Side-chain swaps in an antibody Fv against a plasmid stabilization protein

The target is a bacterial plasmid stabilization protein: MKIIWSPTARSKTRQILEYISKDNTDAALALLDQFEEKVEELRQNPLVGRVLPETNNQSIREIVVRKNYGVIYEVFQNSIEILTVRHFRQDFSISKL

The starting Fv, numbered sequentially along each chain: VH: EVQLVQSGAEVKKPGASVKVSCKASGYNFTKYFIHWVRQAPGQGLEWIGGILPGWGVTFYRRKFQGRVTMTADTSTSTVYMELSSLRSEDTAVYYCAREGDEKSNFAYWGQGTLVTVSS VL: DVQVTQSPSSLSASVGDRVTITCRSSESINGDSGNNYLSWYLHKPGKAPQLLIYEVSNRASGVPDRFSGSGSGTDFTLTISSLQPEDFATYYCQQQRGNTSTFGQGTKVEIK

A model of the two together, with the target as the first chain:
Amino acid sequence: MKIIWSPTARSKTRQILEYISKDNTDAALALLDQFEEKVEELRQNPLVGRVLPETNNQSIREIVVRKNYGVIYEVFQNSIEILTVRHFRQDFSISKL
Amino acid sequence: EVQLVQSGAEVKKPGASVKVSCKASGYNFTKYFIHWVRQAPGQGLEWIGGILPGWGVTFYRRKFQGRVTMTADTSTSTVYMELSSLRSEDTAVYYCAREGDEKSNFAYWGQGTLVTVSS
Amino acid sequence: DVQVTQSPSSLSASVGDRVTITCRSSESINGDSGNNYLSWYLHKPGKAPQLLIYEVSNRASGVPDRFSGSGSGTDFTLTISSLQPEDFATYYCQQQRGNTSTFGQGTKVEIK
Repeated sequence: MKIIWSPTARSKTRQILEYISKDNTDAALALLDQFEEKVEELRQNPLVGRVLPETNNQSIREIVVRKNYGVIYEVFQNSIEILTVRHFRQDFSISKL
Repeated sequence: EVQLVQSGAEVKKPGASVKVSCKASGYNFTKYFIHWVRQAPGQGLEWIGGILPGWGVTFYRRKFQGRVTMTADTSTSTVYMELSSLRSEDTAVYYCAREGDEKSNFAYWGQGTLVTVSS
Repeated sequence: DVQVTQSPSSLSASVGDRVTITCRSSESINGDSGNNYLSWYLHKPGKAPQLLIYEVSNRASGVPDRFSGSGSGTDFTLTISSLQPEDFATYYCQQQRGNTSTFGQGTKVEIK
């Protein structure tokens, strides 16, 4: 099972880490470790995330990291694509690319 | 063991750019911030900024914003610091440093790179 | 930005002397805060700086017991209980708030 991070997901993750690191670099690294751990668990349990009803697609799902972050992904036959990452209550600045 | 090995001394003219490298070994390169610190002759240590390799997280001291760019190459475990529009005041020894395991301190340092800016 | 001020800027001492260097921060440092840290470094010409003390009072690995750090709020101290020949150097305090770091101007410790 291959895990592919989209450019959007990497950019959103970078922006979250930049924001957190302004207050605490240790906290940013701890959050990154939890993102990577939760995403790695998808290899064994690709359907564990909740289906996003607004997509009308049973293969697009979301897992929660640290209660405040959603990782949205799509399941394919031999791969998982990490589509984007979001904070449930905050809007982090977004850069194109 | 953690090691940071920097590129050699540079001599530049005012207005040019310099790119100093810092090759890391002995640890997981994408799991620790690397910072840059300089010391001009007769001066104290001055922090420039930092980078989290692999994810592209960067931050720069306001004084250097717009003139400094930090990048990393994960395939070679190397961080780069590029400083543009050089002035004579930029003459200094430039150090890279990795945060320690008890983070928010600089536990490991490169050997330093002398950059000389002269007419 | 946080400002960090050391005193004295230089001092002369003999081997065996007790040496005290002070560091004052423009912002209060909370000991259990996750975003404000104070550290001390030793620096000799031609060498890389060396971490001595982190989080106010913790000695870094391999640092001799004669080095100690203390303080709270805005006032911090590095103490060398019995100065050794290898301790003649410049000492810096450093505060990191979040991802931003500031060094004091340094204290040069010279042989008398």

All structures and outcomes here are computed predictions, not measurements, and real binding may differ.

Mutant 1. Scoring heavy F59L, in CDR-H2, suggests much poorer binding than the starting design, our first incumbent. Heavy Phe59 only grazes target Ser21, yet with leucine the complex cannot be modelled reliably. So light a contact hardly explains the loss, though the ring may help support its loop.

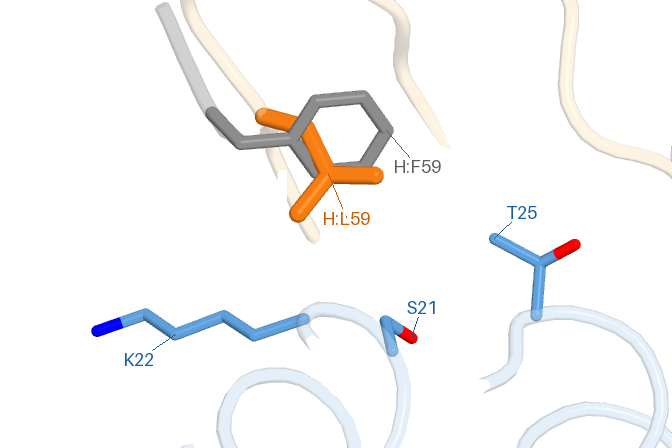
Heavy F59L near target Ser21, Lys22 and Thr25, with the old side chain gray, the new one orange and target residues blue. Throughout, dashed lines are the polar contacts of just the one model drawn; the description keeps to bonds found in a majority of the models.

Mutant 2. The predicted outcome of heavy W55Y, in CDR-H2, is a far less stable complex. Heavy Trp55 nestles among target Trp5, Arg10, Thr13, Leu17 and Leu32, while the tyrosine version finds no dependable placement. A smaller ring with a polar hydroxyl probably cannot cover this broad, largely nonpolar patch.

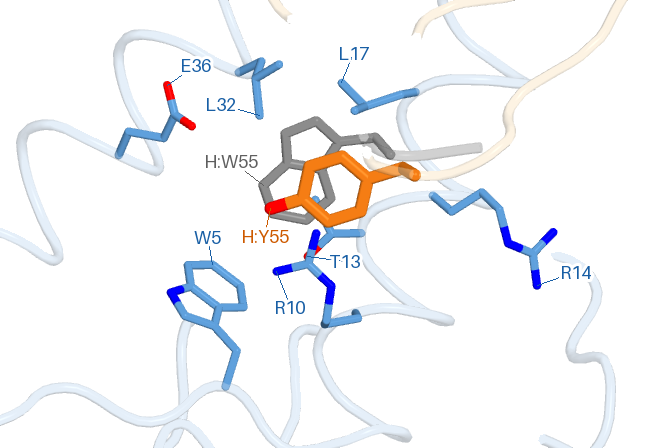
Heavy W55Y overlaid on the incumbent's pose, with target Trp5, Arg10, Thr13, Leu17 and Leu32.

Mutant 3. Introduced into the incumbent, heavy V57Y in CDR-H2 produces a large loss in predicted binding. Heavy Val57 rests against target Leu17 and Glu18. With tyrosine the binding geometry is uncertain, so we can only infer that the ring fits badly where a compact side chain sat.

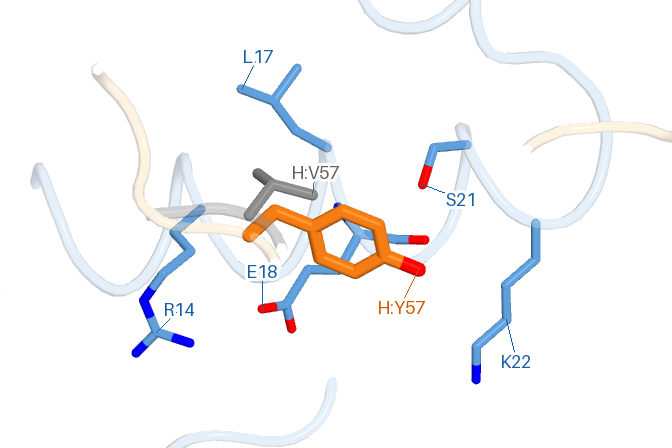
Heavy V57Y overlaid on the incumbent's pose, with target Arg14, Leu17 and Glu18.

Mutant 4. Scoring heavy F33S, in CDR-H1, predicts much weaker binding. Heavy Phe33 lies against target Thr25 and Leu29, and the serine mutant yields no trustworthy complex. Small and polar, serine presumably leaves the target's leucine without its hydrophobic partner.

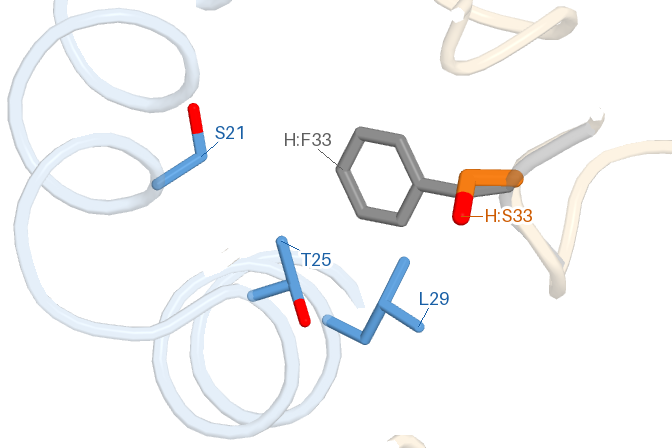
Heavy F33S overlaid on the incumbent's pose, with target Ser21, Thr25 and Leu29.

Mutant 5. The computed outcome of heavy K103G, in CDR-H3, is a strongly destabilized complex. Heavy Lys103 leans on target Asp26, whereas with glycine the model cannot settle on an arrangement. The swap removes a positive side chain beside an acidic one and may also loosen the loop; either could matter.

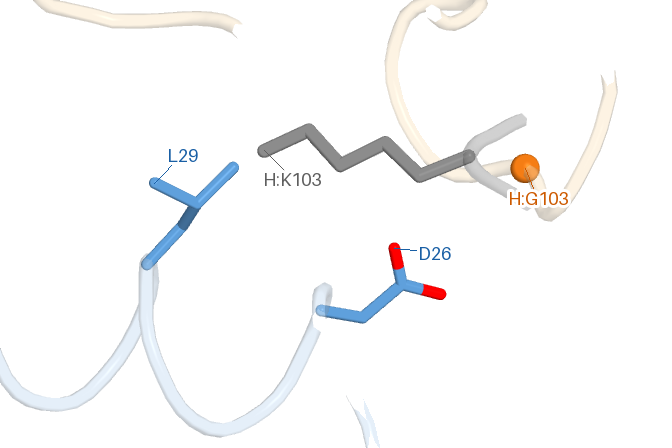
Heavy K103G overlaid on the incumbent's pose, with target Asp26 and Leu29.

Mutant 6. Placed in the incumbent, light N35D in CDR-L1 produces essentially no change in expected binding. Light Asn35 sits against target Asp23, while the aspartate just brushes target Asn24. The original contact appears dispensable, but the swap brings no advantage and is not kept.

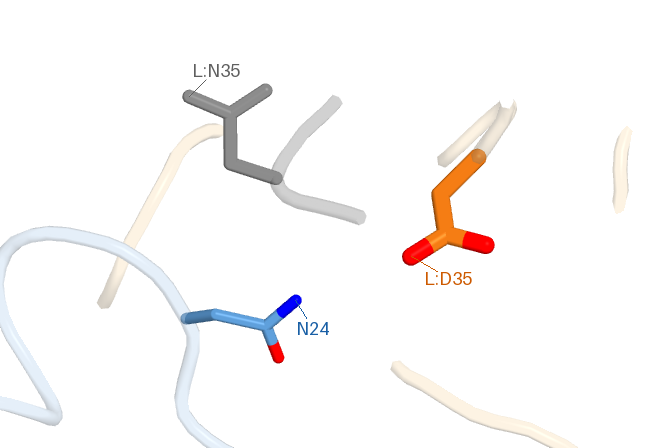
Light N35D near target Asn24, with the incumbent overlaid on the mutant's pose.

Mutant 7. Scoring heavy Y32F, in CDR-H1, suggests that predicted binding stays about the same. Neither ring makes a lasting contact with the target, which is consistent with the hydroxyl mattering little. The starting design remains the incumbent.

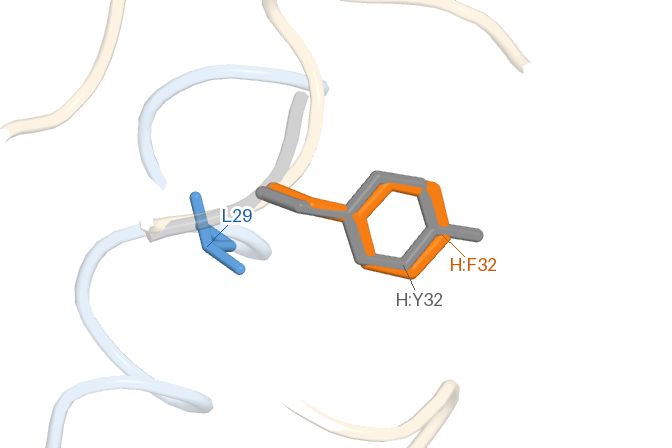
Heavy Y32F, shown with target Leu29.

Mutant 8. The predicted outcome of heavy G54W, in CDR-H2, is a more stable complex, and this mutant becomes the incumbent. Heavy Gly54 offers only a backbone hydrogen bond to target Arg10. Tryptophan keeps that bond and adds packing against target Trp5 and Arg10. A broad indole suits both aromatic and arginine neighbours, which plausibly explains the gain. Nearby contacts shift too: heavy Val57 gains target Arg14, heavy Phe33 loses target Thr25, and heavy Trp55 gives up target Arg10 and Leu17.

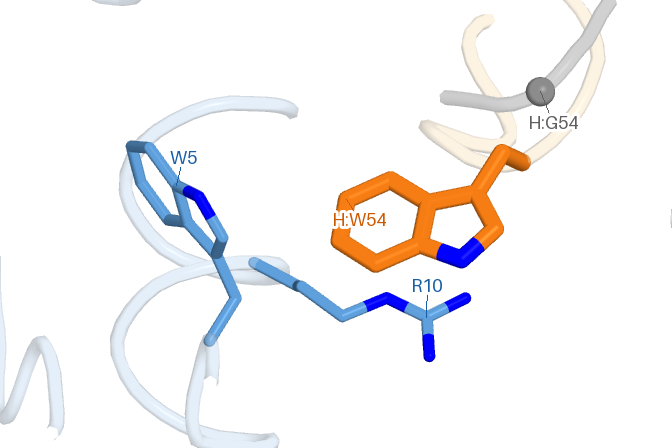
Heavy G54W, shown with target Trp5 and Arg10.

Mutant 9. Introduced into the new incumbent, light N99F in CDR-L3 produces a steep drop in computed binding. Light Asn99 fits against target Ser21, and their backbones share a hydrogen bond. The phenylalanine mutant has no reliable docking geometry. A backbone bond needs close approach, which a bulky ring may prevent.

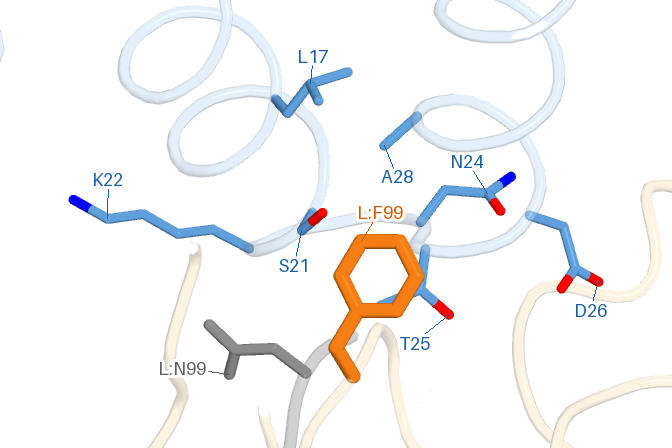
Light N99F overlaid on the incumbent's pose, with target Ser21, Lys22, Asn24 and Thr25.

Mutant 10. Scoring heavy V57Q, in CDR-H2, predicts much poorer binding. Heavy Val57 now touches target Arg14, Leu17 and Glu18. Glutamine could in principle hydrogen bond to the charged pair, but no convincing complex emerges. Taken with the tyrosine result, this suggests a need for something short and nonpolar.

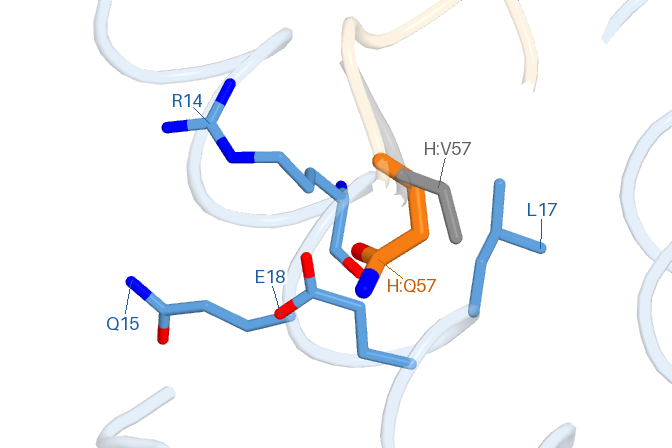
Heavy V57Q overlaid on the incumbent's pose, with target Arg14, Gln15, Leu17 and Glu18.

Mutant 11. The modelled outcome of light G98S, in CDR-L3, is a greatly destabilized complex. Light Gly98 skims the target from Ser21 through Thr25. Serine hydrogen bonds to the backbone of target Lys22, presses against Lys22 and Asp23, and makes a backbone hydrogen bond to target Thr25. These added contacts do not explain the loss. Perhaps the loop needs glycine's small size or its unusual backbone freedom.

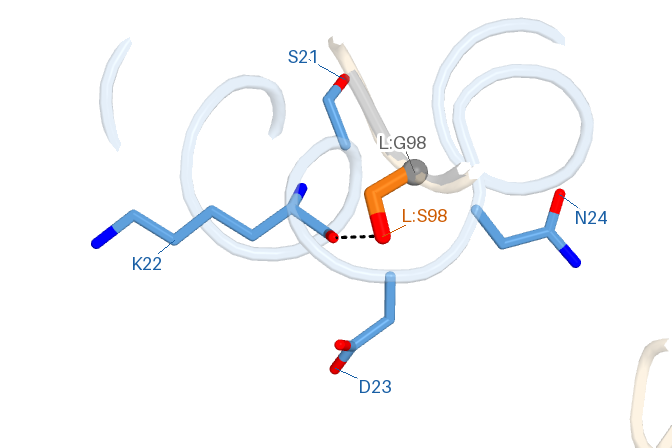
Light G98S, shown with target Ser21, Lys22, Asp23 and Asn24.

Mutant 12. Added to the incumbent, light N35K in CDR-L1 produces a gain in predicted binding and is carried forward with heavy G54W. In this background neither light Asn35 nor the lysine holds a steady target contact, so contacts cannot account for the result. Longer-range attraction to target Asp23 and Asp26 is conceivable, although aspartate here carried no clear penalty earlier.

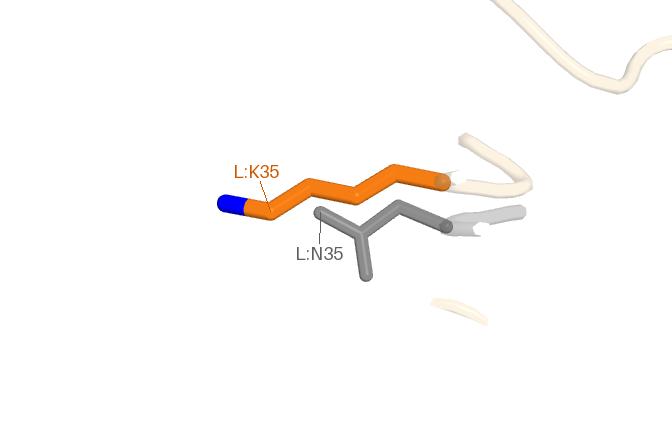
Light N35K, with no target residue close enough to be drawn.

Mutant 13. Scoring heavy E99F, in CDR-H3, predicts better binding, and the swap joins the incumbent. Heavy Glu99, which in the starting design hydrogen bonds to target Thr25 and lies near Asp26, by now only grazes target Leu29. Phenylalanine itself merely brushes target Thr25. Around it, heavy Phe33 regains target Thr25, heavy Ser104 gains a hydrogen bond to target Asp26, and light Asp32 no longer sits close to the like charge of target Asp23. In exchange, heavy Lys103 loses target Leu29 and light Gln96 loses a hydrogen bond to target Thr25. The benefit may come from this resettling and from removing a negative charge near an acidic surface.

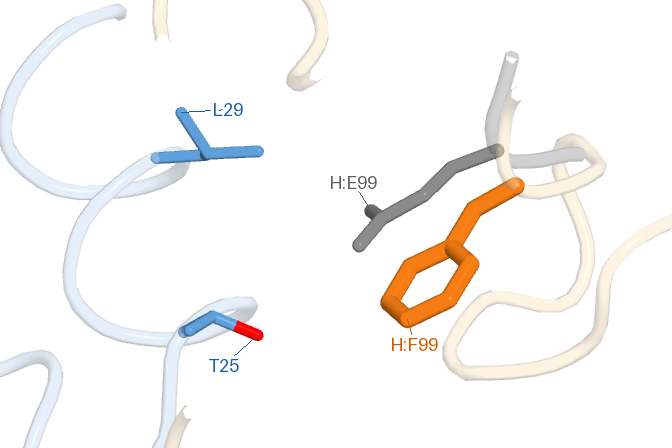
Heavy E99F, shown with target Thr25 and Leu29.

Mutant 14. The expected outcome of heavy W54L, in CDR-H2, is a less stable complex. Heavy Trp54 lies against target Trp5 and Arg10, with a backbone hydrogen bond to the latter. Leucine scarcely reaches that arginine, and heavy Phe59 loses its packing with target Ser21. Hydrophobicity alone seems a poor substitute for the large, flat ring.

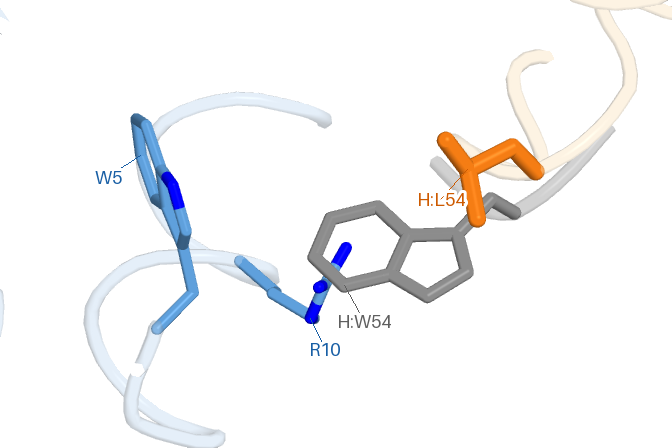
Heavy W54L, shown with target Trp5 and Arg10.

Mutant 15. Introduced into the incumbent, heavy V57F in CDR-H2 produces a large loss in modelled binding. Valine's fit against target Arg14, Leu17 and Glu18 gives way to an unresolved binding mode. Since phenylalanine, tyrosine and glutamine all fare badly, size or shape is a likelier constraint than polarity.

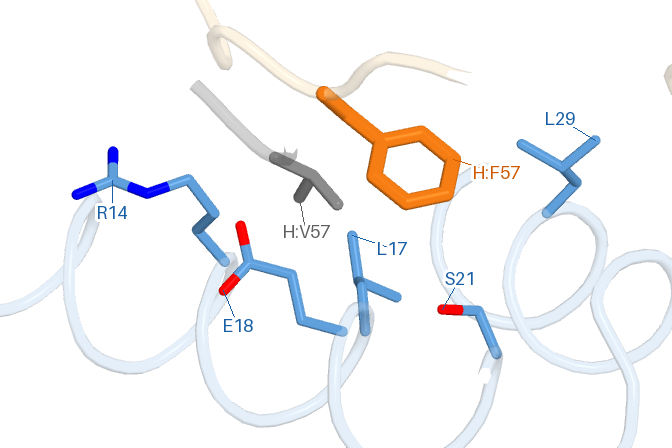
Heavy V57F overlaid on the incumbent's pose, with target Arg14, Leu17 and Glu18.

Mutant 16. Scoring light G98Q, in CDR-L3, predicts far weaker binding. Where glycine runs lightly along target Ser21 to Thr25, glutamine rests on target Asp23. Target Ser21 loses both its backbone hydrogen bond with light Asn99 and its packing with heavy Phe59. As with serine, adding a side chain probably disturbs how this loop sits.

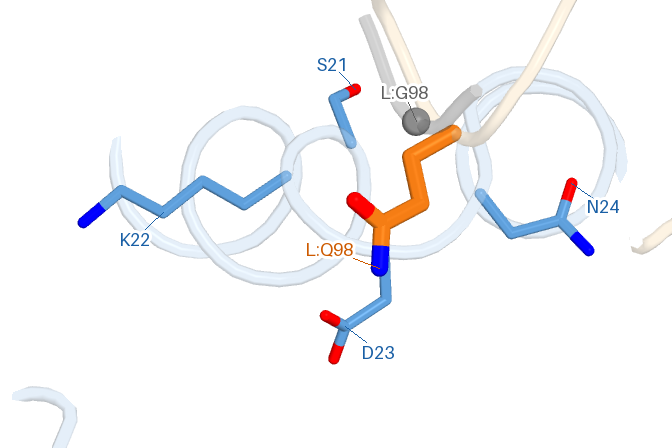
Light G98Q, shown with target Ser21, Lys22, Asp23 and Asn24.

Mutant 17. The computed outcome of heavy W54G, restoring the original CDR-H2 residue, is a destabilized complex. Tryptophan's packing against target Trp5 and Arg10 and its backbone hydrogen bond dwindle to a faint touch on Arg10, and heavy Phe59 again loses target Ser21. The indole therefore seems to remain useful alongside the later swaps, and it stays.

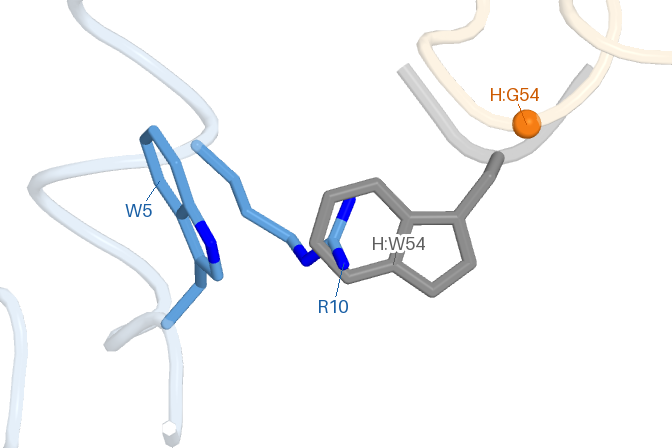
Heavy W54G, shown with target Trp5 and Arg10.

The best design combines heavy G54W, heavy E99F and light N35K, and is predicted to bind far better than the start, with a confidently modelled interface: VH: EVQLVQSGAEVKKPGASVKVSCKASGYNFTKYFIHWVRQAPGQGLEWIGGILPWWGVTFYRRKFQGRVTMTADTSTSTVYMELSSLRSEDTAVYYCARFGDEKSNFAYWGQGTLVTVSS VL: DVQVTQSPSSLSASVGDRVTITCRSSESINGDSGKNYLSWYLHKPGKAPQLLIYEVSNRASGVPDRFSGSGSGTDFTLTISSLQPEDFATYYCQQQRGNTSTFGQGTKVEIK

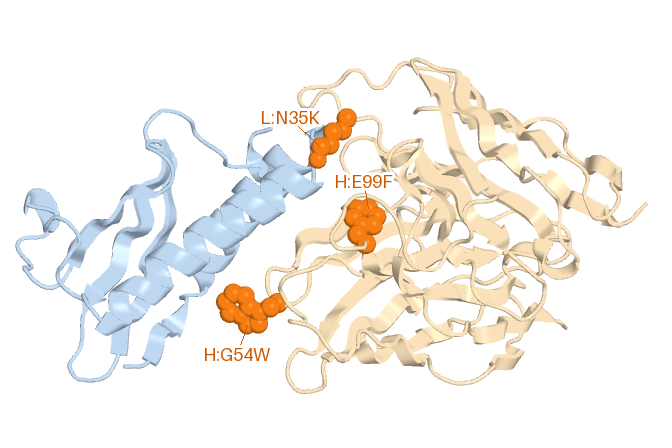
The final complex, with the target pale blue, the binder pale orange and the side chains that differ from the start as orange spheres.

Against this target, the predictions favor large aromatics in the heavy chain: Trp54 against target Trp5 and Arg10, Trp55 against target Trp5, Thr13, Leu32 and Glu36, and Phe59 against target Ser21 and Thr25. Heavy Phe33 covers target Thr25 and Leu29, while compact heavy Val57 suits target Arg14, Leu17 and Glu18.

They also favor positive or polar partners for the target's acids. Heavy Lys103 and Ser104 meet target Asp26, and heavy Lys31 forms salt bridges with target Asp33 and Glu36. Heavy Lys31 and Ser104 go untested, as does heavy Leu52 on target Leu29. Phenylalanine at heavy 99 and lysine at light 35 are preferred despite little or no direct contact, and light Gly98 and Asn99 are best kept beside target Ser21.

The predictions argue against shrinking the contacting aromatics, stripping the side chain from heavy Lys103, or adding bulk at heavy 57, light 98 or light 99.